Antibody variants against a STAS domain-containing protein from Rhodospirillales

Target, possibly a single domain of the protein: MKYELSDAGGQRVLVLRDQLTDADRAVMETVIPQLLAGGVKTVCVDLERLDYMDSAGLGMLLTMRDRAGKAGVQIRLSKPRGDVKDLLALACFDTLFTIDP

Starting antibody Fv: VH: EVQLLESGGGLVQPGGSLRLSCAASGFTSNEGRMSWVRQAPGKGLEWVSSILLDSGRIYYADSVKGRFTISRDNSKNTLYLQMNSLRAEDTAVYYCARSFLVQTTPPRLKVVWGQGTTVTVSS VL: QAVLTQPASLSASPGASASLTCTLRSGFNVDNFVIYWYQQKPGSPPQYLLRYLSDSIKQQGSGVPSRFSGSKDASANAGILLISGLQSEDEADYYCMIQLGGARVFGGGTKLTVL

Folding the sequences together gives this model.
Amino acid sequence: MKYELSDAGGQRVLVLRDQLTDADRAVMETVIPQLLAGGVKTVCVDLERLDYMDSAGLGMLLTMRDRAGKAGVQIRLSKPRGDVKDLLALACFDTLFTIDP
Amino acid sequence: EVQLLESGGGLVQPGGSLRLSCAASGFTSNEGRMSWVRQAPGKGLEWVSSILLDSGRIYYADSVKGRFTISRDNSKNTLYLQMNSLRAEDTAVYYCARSFLVQTTPPRLKVVWGQGTTVTVSS
Amino acid sequence: QAVLTQPASLSASPGASASLTCTLRSGFNVDNFVIYWYQQKPGSPPQYLLRYLSDSIKQQGSGVPSRFSGSKDASANAGILLISGLQSEDEADYYCMIQLGGARVFGGGTKLTVL
Repeated sequence: MKYELSDAGGQRVLVLRDQLTDADRAVMETVIPQLLAGGVKTVCVDLERLDYMDSAGLGMLLTMRDRAGKAGVQIRLSKPRGDVKDLLALACFDTLFTIDP
Repeated sequence: EVQLLESGGGLVQPGGSLRLSCAASGFTSNEGRMSWVRQAPGKGLEWVSSILLDSGRIYYADSVKGRFTISRDNSKNTLYLQMNSLRAEDTAVYYCARSFLVQTTPPRLKVVWGQGTTVTVSS
Repeated sequence: QAVLTQPASLSASPGASASLTCTLRSGFNVDNFVIYWYQQKPGSPPQYLLRYLSDSIKQQGSGVPSRFSGSKDASANAGILLISGLQSEDEADYYCMIQLGGARVFGGGTKLTVL
């Protein structure tokens, strides 16, 4: 997984690129605290450049949502494409996240 | 109803070129994945190439990289496969397929296949 | 080495069950993949049957009878297609498939004979 974390207009954006798989667990554990720091209210996870995600990737997004909720932060998913969009639909993630097209 | 119709198959010599077409009808959205999948006589399925309709991202099997080019004409709702430097092992029935989500609750995957077009590479 | 391995053939009696395996190569963990299953009858294109990630995350294809189901055997690193109450019309070739990055990878297929 490649990622970029930025703040723009009071919204934090995490851009994910290439793939999100089981191999990315350690990196994601370091990213989540950074994502939730500094009193933000909403975080956007931009999936437009993410080509692939496995079931560990689903779990990592759920972990992110759980921790964000405890910190009073809303997680939004943005622009899933292709296989990632299909996997999110299969897992009914539209019932768990706001997903922006 | 959603339909796919392949054309452009035929007999070609090794080293030759051929362009396959897949005309799509009945689709109301520009979402999903279109793919070429081939099947050599008496053999299994082999994925060849895909294009993601929303992002335009393109993928190829290692066996065809550099020789085959997938493309799409959105104005004609047609998928193409340009096949260059053809080899005997490219002999197969070539299927066009589209995978997309039907807007149900929850959304369901639908996969539509064409009837296939036959490519024979023989001297 | 092939990424997905299926036995070349399998036979079973009408009314019995058939369990078709799709084994992932060492280095791949079946638990991480959605396993897609396709049926192909002679002279016809393949047909999507179902996909399986877990018991809570799975989907039957439209019009596919409930006697077709997916599962996994993690100890064998394999996806499984179970066909119960076998009928003569179930005689076909069956392919598993996974998505690997942007690629799709098929198994070699299993010819199911109903005797």

The site spans helices and loops of the target. The antibody's heavy chain (HC) meets charged target residues, including D51, R81, D83 and K85. Its light chain (LC) covers target Y52, D54 and S55 and a helical patch around D86, L90 and A91. Antibody residues are marked HC or LC, and numbering is sequential along each chain.

All structures and outcomes here are a model's predictions, not measurements, and real binding may differ. Each variant is made from and compared with the incumbent, the best design so far.

1. Problem: What does LC D31G, in CDR-L1, do to the starting design? Solution: The variant is more likely to bind, by the model, and becomes the incumbent. Both residues make a backbone hydrogen bond to target S55, so that bond needs no acidic side chain. The contacts leave the gain unexplained.

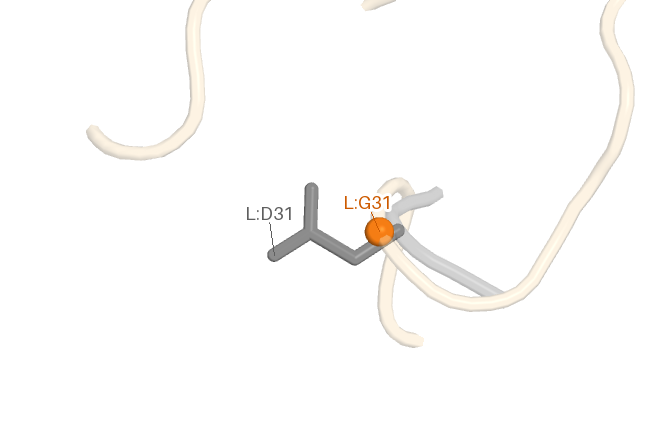
LC D31G, with no target residue near enough to draw; close-ups show old side chains in gray, new ones in orange and target residues in blue. These views use one predicted model apiece and draw its polar contacts as dashes; the text counts only contacts that most of the models share.

2. Problem: How does LC G101F, in CDR-L3, fare? Solution: Predicted binding is about as likely as before, and the incumbent stays. Glycine grazes target Y52 and D83, while phenylalanine rests against target Q19 and Y52. HC P107 loses contact with target A89, which may offset the new packing.

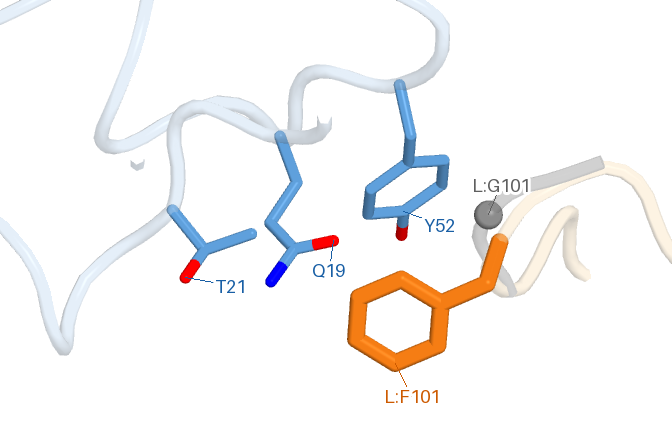
LC G101F with target Q19, T21 and Y52.

3. Problem: What follows from LC N32L, in CDR-L1? Solution: The model finds binding far more likely, and the mutation is kept. Leucine preserves asparagine's packing against target D54 and its backbone hydrogen bond with target S55, and also reaches target D22. Even acidic residues offer carbon atoms to pack against, and leucine's shape may fit them well.

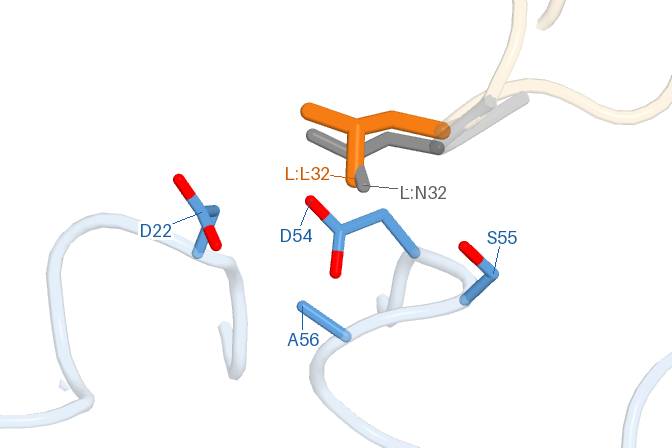
LC N32L with target D22, D54, S55 and A56.

4. Problem: What happens with LC Q99P, in CDR-L3? Solution: This variant takes over as incumbent, being more likely to bind in the model. Proline stays against target D83 but gives up a backbone hydrogen bond to target Y52, while HC L52 gains contact with target R81. A side chain more compact than glutamine may suit this spot.

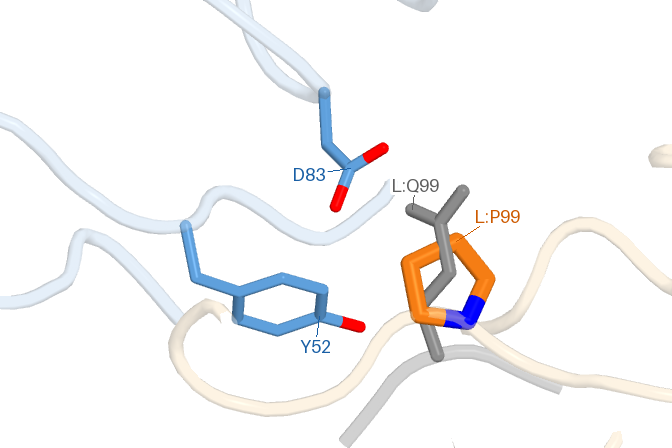
LC Q99P with target Y52 and D83.

5. Problem: How does HC R57Y, in CDR-H2, compare? Solution: Binding is predicted to be far less likely, so arginine stays. Its salt bridge to target D51 disappears, and tyrosine lies against target R81 instead. A neutral ring apparently cannot replace that charge pair.

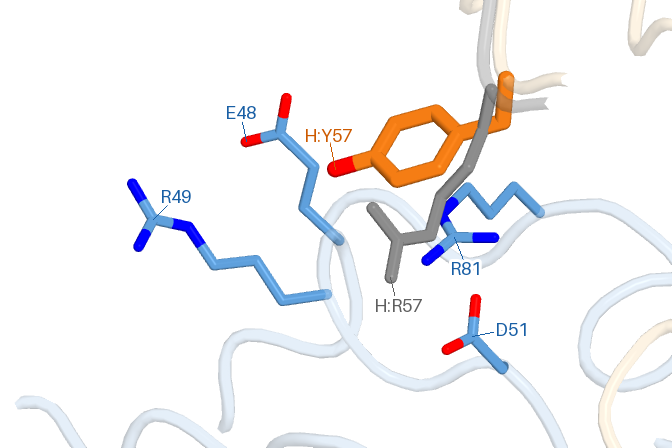
HC R57Y with target E48, R49, D51 and R81.

6. Problem: What is the effect of LC P99S, in CDR-L3? Solution: The modelled chance of binding hardly moves, and proline remains. Where proline packs against target D83, serine hydrogen-bonds to it, and also meets target Y52 through packing and a backbone hydrogen bond. Since both residues do similarly, small size may matter more than these bonds.

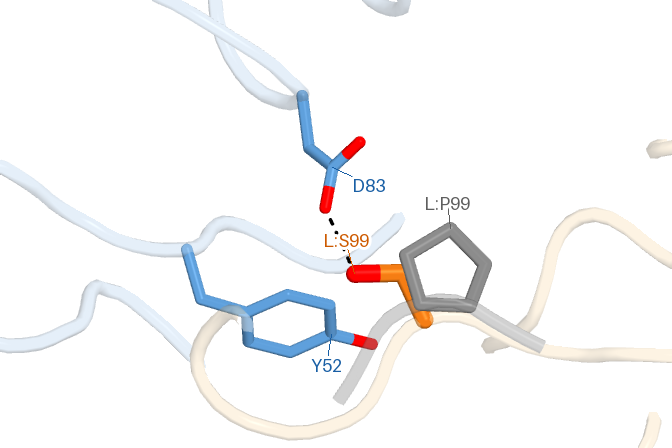
LC P99S with target Y52 and D83.

7. Problem: Where does HC Y59D, in CDR-H2, leave the design? Solution: It is less likely to bind, by the model, and the mutation is dropped. Tyrosine hydrogen-bonds to and rests against target D51, whereas aspartate makes no lasting contact. HC R57 gains packing with target D51, but HC L52 loses target R81. Aspartate is probably too short, and its charge may be unwelcome near another acid.

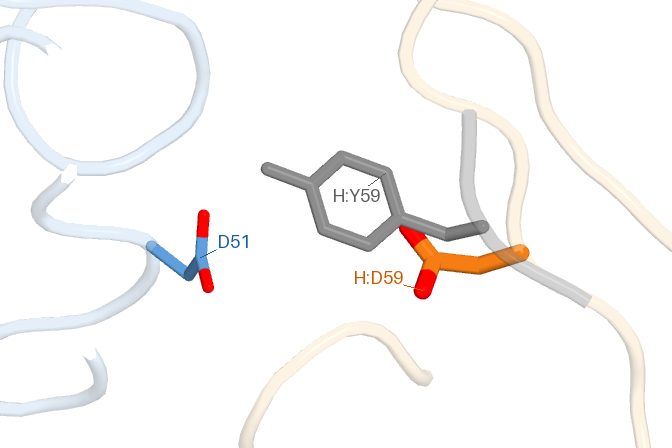
HC Y59D with target D51.

8. Problem: What comes of LC L100E, in CDR-L3? Solution: The model rates binding about equally likely, so the incumbent holds. Both residues only brush target Y52, suggesting a peripheral position that tolerates charge. Elsewhere, LC P99 gains contact with target Y52, and HC P106 loses target C92.

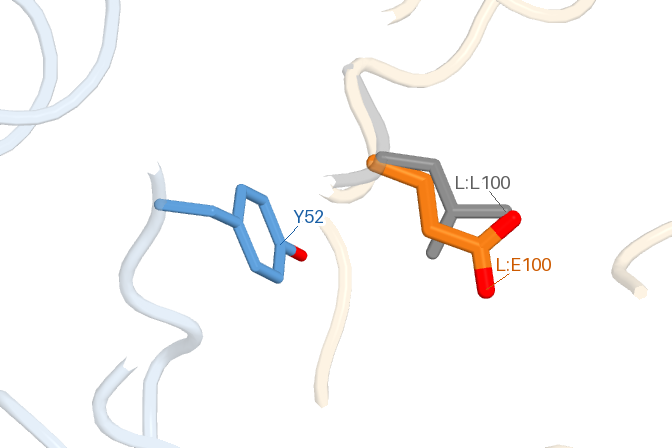
LC L100E with target Y52.

9. Problem: How does the design respond to LC R104A, in CDR-L3? Solution: It becomes far less likely to bind in the prediction, and arginine is retained. The salt bridge to target D83 is lost, alanine finds no stable contact, and the antibody shifts on the target. This charge pair plausibly anchors its orientation.

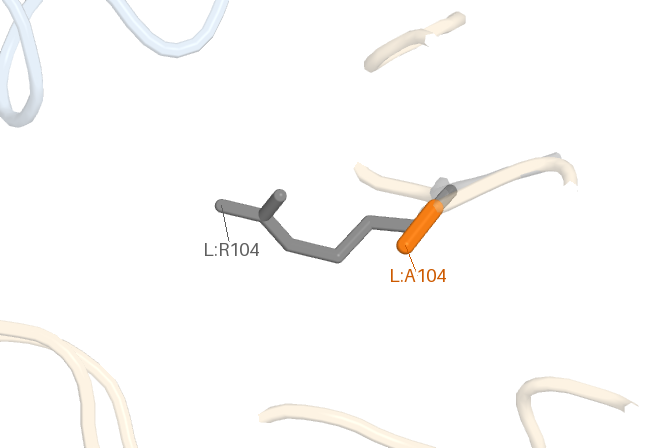
LC R104A, with the old binder laid onto the new pose and no target residue near enough to draw.

10. Problem: What does LC G31D/A103S, in CDR-L1 and CDR-L3, do? Solution: The predicted likelihood of binding is about level, and neither mutation is kept. LC 31 retains its backbone hydrogen bond to target S55, and LC 103 skims target D83 either way. The contacts do not explain why restoring aspartate carries no clear cost in this combination.

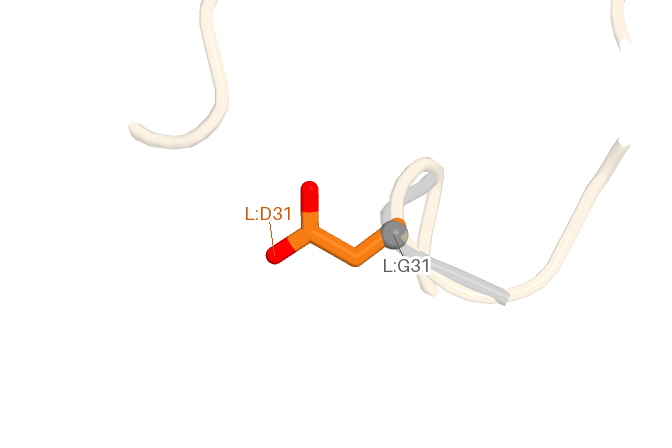
LC G31D, with no target residue near enough to draw.

11. Problem: What about HC S55G, in CDR-H2? Solution: Binding is about as likely by the model, leaving the incumbent in place. Serine sits against target R81, while glycine scarcely reaches it, so this small contact seems dispensable.

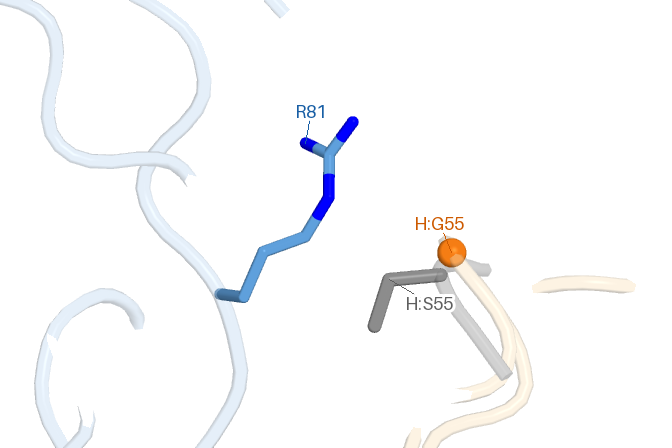
HC S55G with target R81.

12. Problem: How does LC L32I, in CDR-L1, fare? Solution: The model makes this variant less likely to bind, so leucine stays. Isoleucine keeps the contact with target D54 and the backbone bond with target S55 but loses target D22. LC G31 also loses its bond to target S55. Branching nearer the backbone may shorten the reach and disturb the loop.

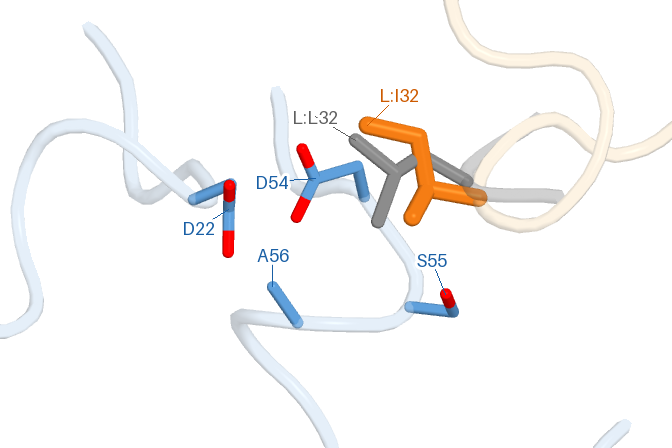
LC L32I with target D22, D54, S55 and A56.

13. Problem: And LC L32Y, at the same position? Solution: Predicted binding is less likely, and the incumbent stands. Tyrosine retains leucine's contacts, adding a hydrogen bond to target D22 and packing against target A56. The contacts alone do not explain the decline, though accommodating a bulky ring and its polar hydroxyl may carry a cost.

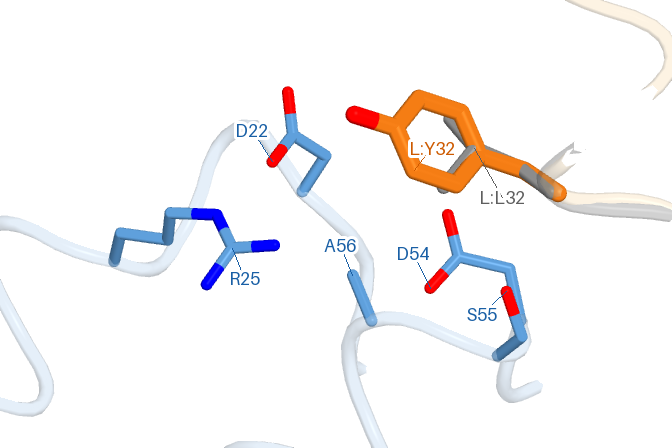
LC L32Y with target D22, R25, D54, S55 and A56.

14. Problem: What results from HC E31D, in CDR-H1? Solution: The computed chance of binding is essentially unchanged, and glutamate remains. Although HC E31 forms a salt bridge with target K85 in the starting complex, both acids make only glancing contact in this comparison. That pairing may be loose.

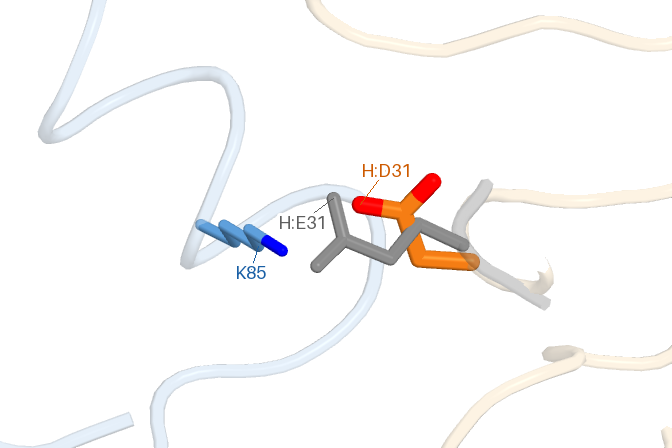
HC E31D with target K85.

15. Problem: What happens with LC F33H/I57M, in CDR-L1 and CDR-L2? Solution: The variant is more likely to bind, by the model, and both mutations carry forward. Histidine replaces phenylalanine's packing against target Y52 with a hydrogen bond. Methionine keeps isoleucine's contact with target A91 but not L90, and HC P106 loses target C92. The new bond may help, but neither mutation is tested alone.

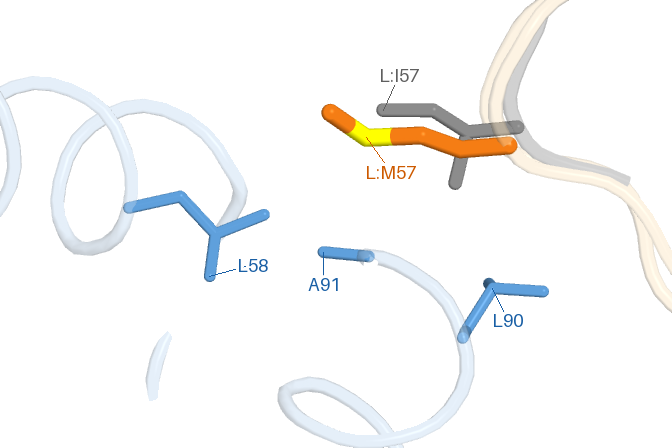
LC I57M with target L58, L90 and A91.

16. Problem: How does LC L100W, in CDR-L3, compare? Solution: The model sees binding as similarly likely, so leucine is retained. Leucine only grazes target Y52, while tryptophan lies against target Q19 and Y52. LC H33 gains packing with target Y52 and LC M57 with target L90, but LC G31 loses its bond to target S55. These changes may cancel out.

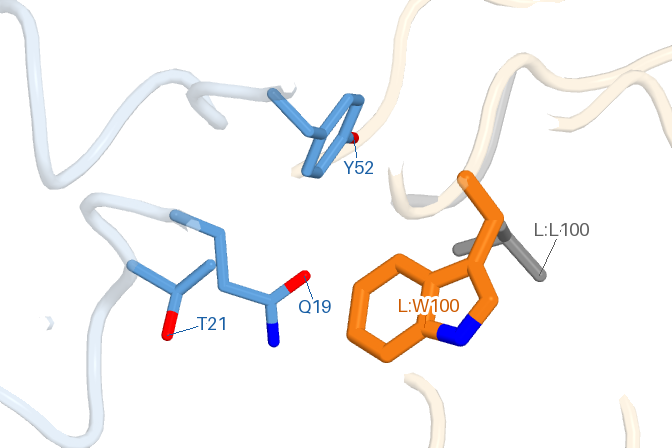
LC L100W with target Q19, T21 and Y52.

17. Problem: What is the effect of LC G101Y, in CDR-L3? Solution: The incumbent stays, with the variant predicted about as likely to bind. Glycine skims target Q19, D51 and Y52, and tyrosine settles against target Q19 and Y52. As with phenylalanine here, covering this patch seems to add little.

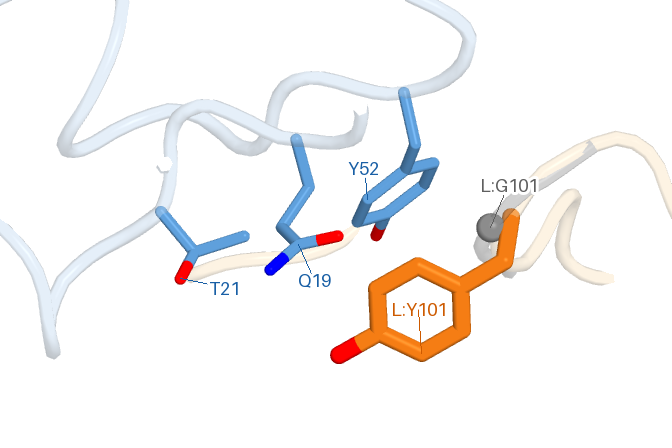
LC G101Y with target Q19, T21 and Y52.

18. Problem: What comes of HC L109Y/LC L53S, in CDR-H3 and CDR-L2? Solution: Modelled binding is about equally likely, and neither mutation is adopted. Tyrosine turns a faint contact with target D86 into packing, while serine largely gives up leucine's contact with target S55. LC L32 gains a backbone hydrogen bond to target S55 as LC G31 loses its own, and LC M57 reaches target L58 and L90. The mutations could be individually neutral or offset each other.

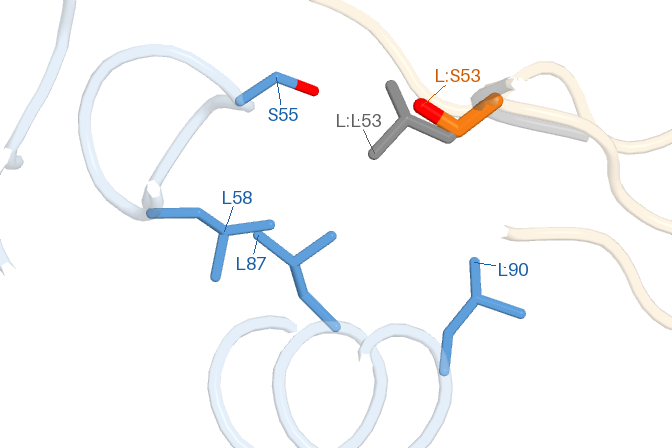
LC L53S with target S55, L58, L87 and L90.

The best design overall is variant 15, carrying LC D31G/N32L/F33H/I57M/Q99P with an unchanged HC. By the model, it is far more likely to bind than the start, and its interface is predicted with confidence.

Final sequence: VH: EVQLLESGGGLVQPGGSLRLSCAASGFTSNEGRMSWVRQAPGKGLEWVSSILLDSGRIYYADSVKGRFTISRDNSKNTLYLQMNSLRAEDTAVYYCARSFLVQTTPPRLKVVWGQGTTVTVSS VL: QAVLTQPASLSASPGASASLTCTLRSGFNVGLHVIYWYQQKPGSPPQYLLRYLSDSMKQQGSGVPSRFSGSKDASANAGILLISGLQSEDEADYYCMIPLGGARVFGGGTKLTVL

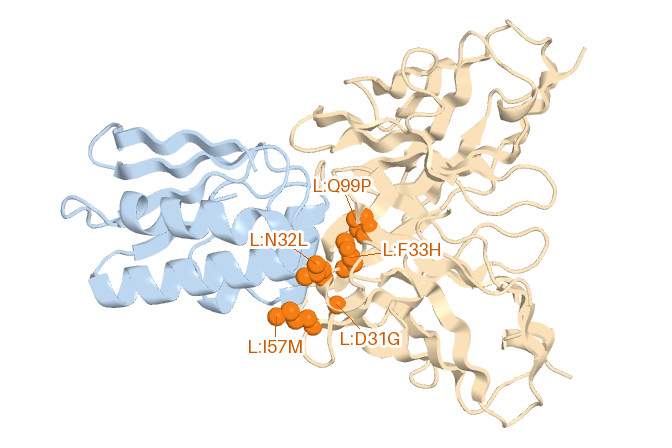
The whole final complex, with the target pale blue, the binder pale orange and side chains that differ from the start as orange spheres.

Against this target, the predictions favor arginines facing its acids: HC R57 at target D51 and LC R104 at target D83. They also favor tyrosine over aspartate at HC 59, beside target D51. At LC 32 they prefer leucine, lying against target D22 and D54 while its backbone bonds to target S55. A compact proline or serine suits LC 99. Histidine at LC 33 and methionine at LC 57 are favored as a pair, while the advantage of glycine at LC 31 may depend on its surroundings.

The predictions argue against removing either arginine or placing asparagine, isoleucine or tyrosine at LC 32. Aromatic rings at LC 100 or LC 101 add contact with target Q19 and Y52 without making predicted binding more likely, so matched charge and shape appear to matter more than extra coverage.